Mutating an antibody Fv against a DUF5615 domain-containing protein

Target, a DUF5615 domain-containing protein from unclassified Bacteroidota: MVPVLTDENLSGPIIQAIQQSEADLDLVRVQDIGLMGADDRRLLEWAAEQDRVLLTHDRETVPHFAYERIRRGEEVIGVVVIDDQVAPGQIVPKILSLIVQKDMDQFNNRVFFLSG

Starting Fv, numbered sequentially along each chain: VH: QVQLVQSGAEVKKPGSSVKVSCKASGGTFEFYIVGWVRQAPGQGLEWVGSVLTAWGITNYARKFQGRVTITADKSSNIAYMELTSLRFEDTAVYYCARSLNLEGIINLKNFKIFLDVWGQGTTVTVSS VL: QSALTQPPSASGSPGQSVTISCTGTYNDIGAYNLVSWYQQHAGKVPKLMIFEVSKRPSGVPDRFSGSKSGNTASLTVSGLQAEDEADYYCSSNVGLGIRAVFGGGTKLTVL

All structures and outcomes here were predicted by computation, and none was measured.

1. Heavy-chain I106E/L108I was predicted to diminish binding sharply relative to the starting Fv, which remained the template. Heavy-chain I106 had lain against target F113 and formed a backbone hydrogen bond with target V111. Heavy-chain L108 had nestled among target A66, Y67, I70, N109 and V111. The mutant could not be placed reliably, so its contacts were unknown. A charge beside hydrophobic strand residues and a reshaped side chain at 108 were both plausible causes.

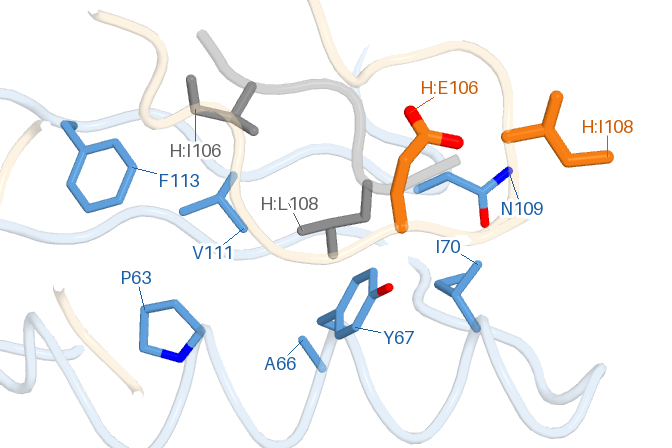
Heavy-chain I106E/L108I overlaid on the template pose, with old side chains in gray, new ones in orange and target residues, including Y67, V111 and F113, in blue. The close-ups each come from a single predicted structure, whose polar contacts are dashed; the text counts only contacts that most of the models share.

2. With heavy-chain W55R/G104R/I106P/K109S, computed binding went far down. In the template, heavy-chain W55 rested on target P63, H64 and Y67, and heavy-chain K109 on target I70 and N109. Heavy-chain G104 and I106 paired backbone to backbone with target F113 and V111. No trustworthy pose emerged for the mutant. Proline lacks an amide hydrogen and could have disrupted that pairing, but its effect was not isolated.

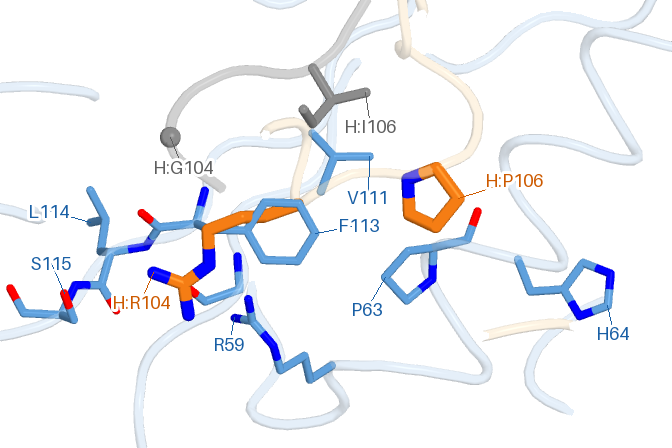
Heavy-chain G104R and I106P superimposed on the template pose, near target V111 and F113.

3. Heavy-chain L108I with light-chain L96N had a strongly negative predicted effect. Light-chain L96 had only grazed target R71, whereas heavy-chain L108 had contacted both helix and strand. That made L108I the likelier cause, although the mutations came together and the mutant's position on the target was uncertain.

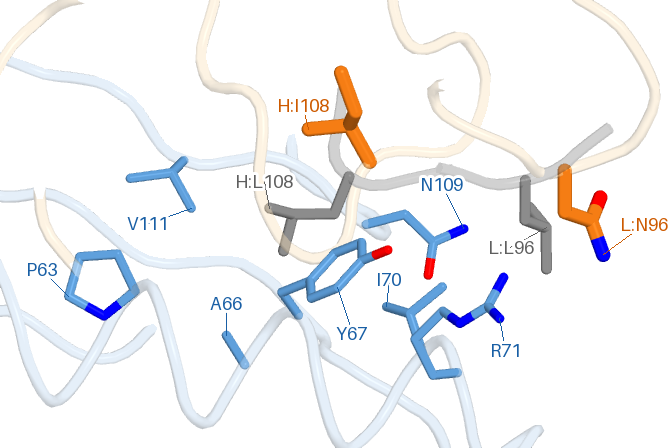
Heavy-chain L108I and light-chain L96N on the template pose, with target Y67, I70, R71 and V111.

4. Heavy-chain G104Q made the modelled interaction weaker. Glutamine kept the backbone hydrogen bond to target F113, and heavy-chain E30 and W55 even gained contacts with target R59 and E60, respectively. The contacts therefore did not explain the loss. Perhaps glycine's backbone freedom suited this part of CDR-H3.

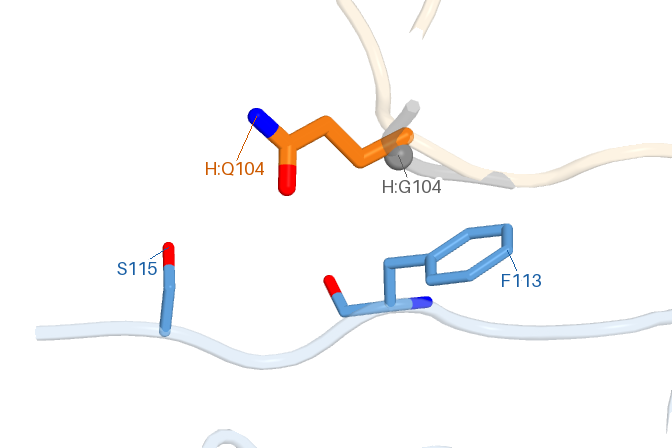
Heavy-chain G104Q beside target F113 and S115.

5. Computed binding fell steeply with heavy-chain W55T/I57F/L102V/N107S. Heavy-chain W55 and I57 in CDR-H2 had covered the target helix around Y67. In CDR-H3, L102 had made a backbone hydrogen bond to target R59, and N107 had brushed target N109 and R110. Losing tryptophan's broad ring may have hurt, but without a dependable pose no single mutation could be blamed.

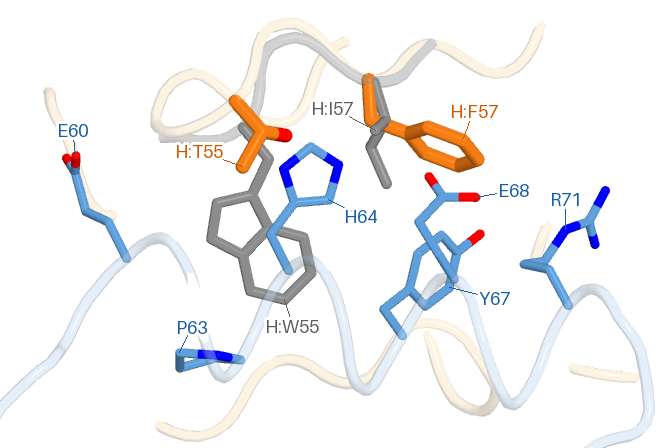
Heavy-chain W55T and I57F laid over the template pose, near target P63, H64 and Y67.

6. Heavy-chain E30K was predicted to boost binding, and this mutant became the template. The CDR-H1 glutamate had made no lasting contact, while the lysine formed a salt bridge with target E60. As the only mutation, it earned the credit, most likely because it put a complementary charge near that acidic loop residue.

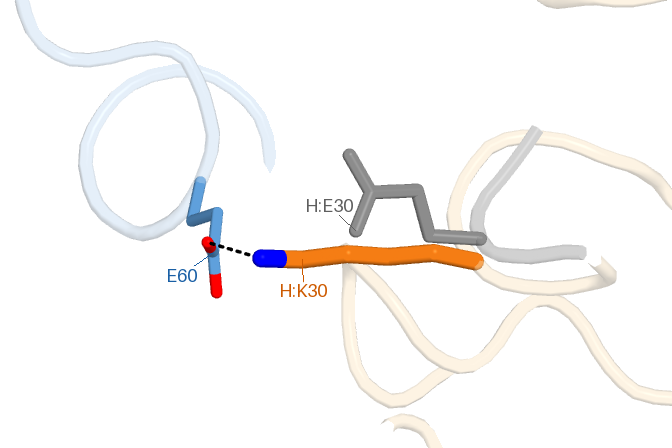
Heavy-chain E30K with target E60.

7. For heavy-chain T28S/L102E/E103D/G104I, the predicted effect against the new template was negative. Heavy-chain position 28 made no steady contact either way, and I104 kept the backbone bond to target F113. However, heavy-chain E102 lost the backbone bond to target R59, and D103 lost faint contacts with target R59 and F113. The heavy-chain K30 salt bridge also disappeared, as did the contact of heavy-chain F31 with target R59, suggesting a looser hold on that target loop.

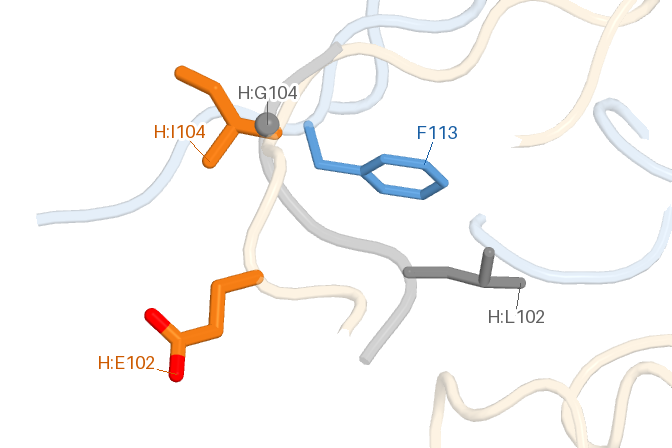
Heavy-chain L102E and G104I, shown with target F113.

8. The modelled interaction got much weaker with heavy-chain F31E/I57F/I105L/I106F. All had been contact positions: heavy-chain F31 against target R59 and E60, I57 against target Y67, and I105 and I106 against target F112 and F113, respectively. The mutant had no convincing placement. Glutamate may have repelled target E60, or the phenylalanines may have crowded the interface.

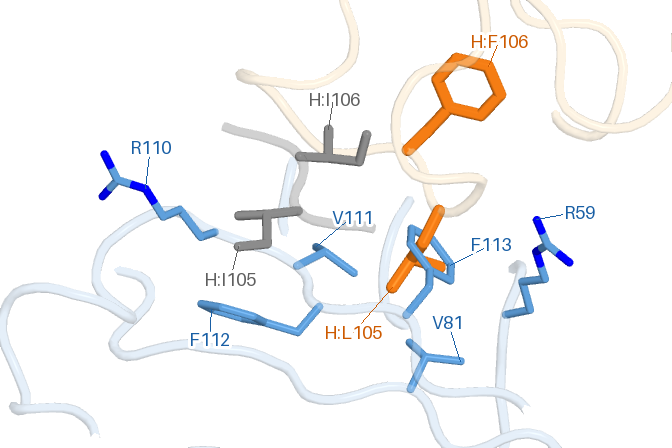
Heavy-chain I105L and I106F overlaid on the template pose, along target R110 to F113.

9. Heavy-chain L108V alone sent computed binding far down. Leucine had filled the site lined by target A66, Y67, I70 and V111 while bonding backbone to backbone with target N109. With valine, no reliable complex was predicted. Valine is also hydrophobic, but it is shorter and branches next to the backbone. Isoleucine branches there too, and both L108I mutants had fared badly, so the site probably required leucine's shape.

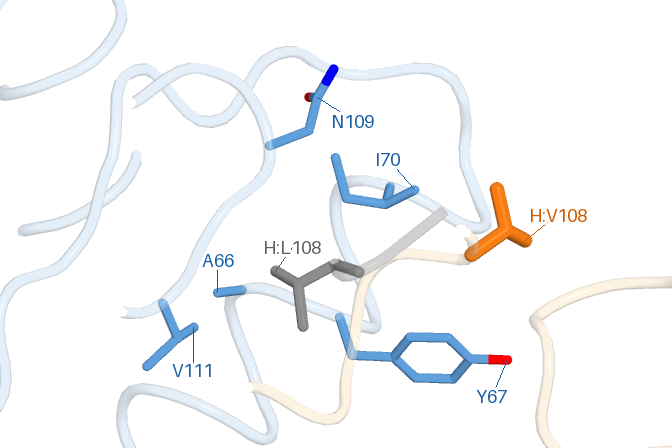
Heavy-chain L108V on the template pose, among target A66, Y67, I70, N109 and V111.

10. Heavy-chain A54K/G56E/I105P with light-chain L96F was predicted to diminish binding greatly. Heavy-chain A54 had skimmed target E60; lysine formed a salt bridge there but sat near the like-charged target R59, and heavy-chain K30 lost its own bridge. Heavy-chain P105 still touched target F112 and added R110, yet the backbone bonds from heavy-chain L102 and G104 vanished, possibly because proline distorted the loop. Heavy-chain position 56 stayed out of contact, and light-chain F96 lost the contact with target R71.

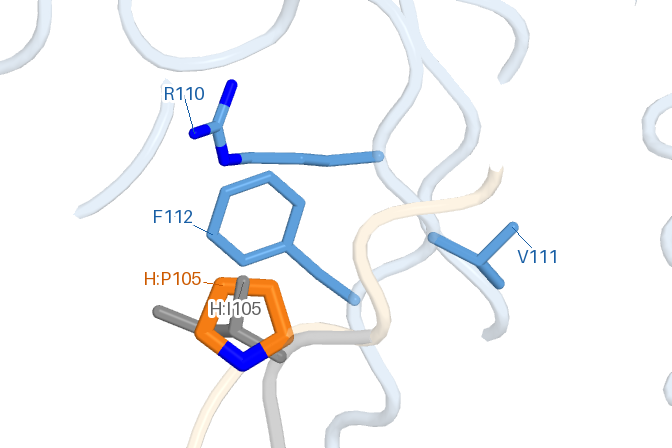
Heavy-chain I105P next to target R110, V111 and F112.

11. Light-chain G97S left computed binding essentially unchanged and was not kept. Glycine and serine both just grazed target Y67. Elsewhere, target R59 traded its hydrogen bond with heavy-chain L102 for a salt bridge with heavy-chain E103, with no evident net benefit.

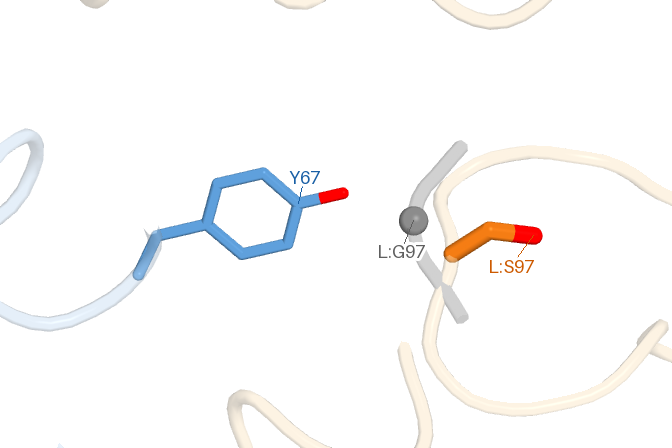
Light-chain G97S near target Y67.

12. Heavy-chain I105Y weakened the modelled interaction. Tyrosine kept the contact with target F112 and added target R110, and other contacts appeared elsewhere. However, the heavy-chain K30 salt bridge and L102 backbone bond were lost. The larger ring may have shifted the Fv enough to cost more than the added packing returned.

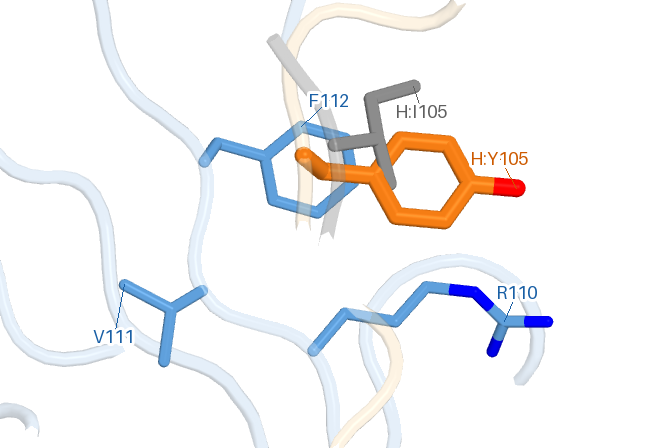
Heavy-chain I105Y with target R110, V111 and F112.

13. Computed binding went up with heavy-chain K109R plus light-chain L96I, and both joined the template. Arginine kept the contact with target N109 but gave up target I70. Light-chain L96 had leaned on target R71, whereas isoleucine lightly touched target Y67 and I70. Heavy-chain W55 gained contact with target E60, and the heavy-chain L102 backbone bond was lost, so that bond appeared dispensable. These small shifts did not clearly explain the gain or assign it to either mutation.

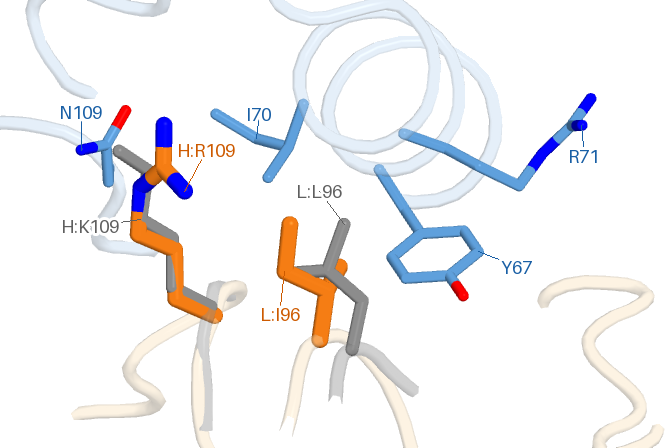
Heavy-chain K109R and light-chain L96I with target Y67, I70, R71 and N109.

14. Heavy-chain L52F/T53S/I105V with light-chain I98P made the modelled interaction stronger, and all four were kept. Heavy-chain V105 touched target R110 and F112 as isoleucine had, positions 52 and 53 stayed out of steady contact, and light-chain P98 newly brushed target Y67. Heavy-chain E103 gained a salt bridge with target R59, heavy-chain N107 settled against target R110, and heavy-chain F31 exchanged target E60 for F113. The benefit may have come indirectly through loop positioning, with no one mutation shown to be responsible.

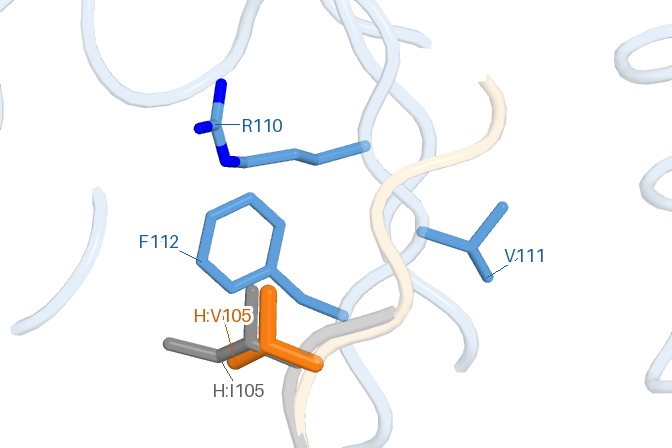
Heavy-chain I105V beside target R110, V111 and F112.

Mutant 14 was the best design, with far stronger predicted binding than the start and a confidently modelled interface. It carried heavy-chain E30K/L52F/T53S/I105V/K109R and light-chain L96I/I98P.

Final sequence: VH: QVQLVQSGAEVKKPGSSVKVSCKASGGTFKFYIVGWVRQAPGQGLEWVGSVFSAWGITNYARKFQGRVTITADKSSNIAYMELTSLRFEDTAVYYCARSLNLEGVINLRNFKIFLDVWGQGTTVTVSS VL: QSALTQPPSASGSPGQSVTISCTGTYNDIGAYNLVSWYQQHAGKVPKLMIFEVSKRPSGVPDRFSGSKSGNTASLTVSGLQAEDEADYYCSSNVGIGPRAVFGGGTKLTVL

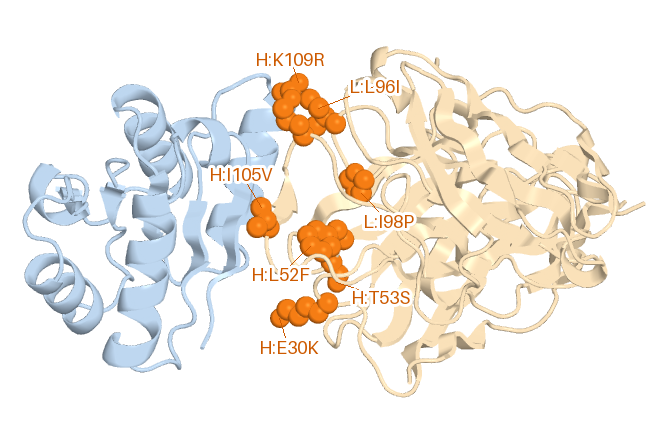
The whole final complex, with the target in pale blue, the Fv in pale orange and side chains that differ from the start as orange spheres.

Overall, the predictions favored a CDR-H3 whose backbone at heavy-chain 104, 106 and 108 paired with target F113, V111 and N109. They preferred glycine at 104, a compact branched residue (isoleucine or valine) at 105 and, most clearly, leucine at 108. Heavy-chain I106, F31, W55 and I57 supplied hydrophobic contacts and looked worth keeping, though they were only changed in combinations. Heavy-chain F111, against target Y67, was never varied.

Around that core, the models favored complementary charges: heavy-chain K30 facing target E60 and, on less direct evidence, heavy-chain E103 facing target R59. They disfavored valine or isoleucine at heavy-chain 108 and larger side chains at 104 or 105. Judging from combined mutations only, proline in the paired stretch and a charge at 106 were also best avoided.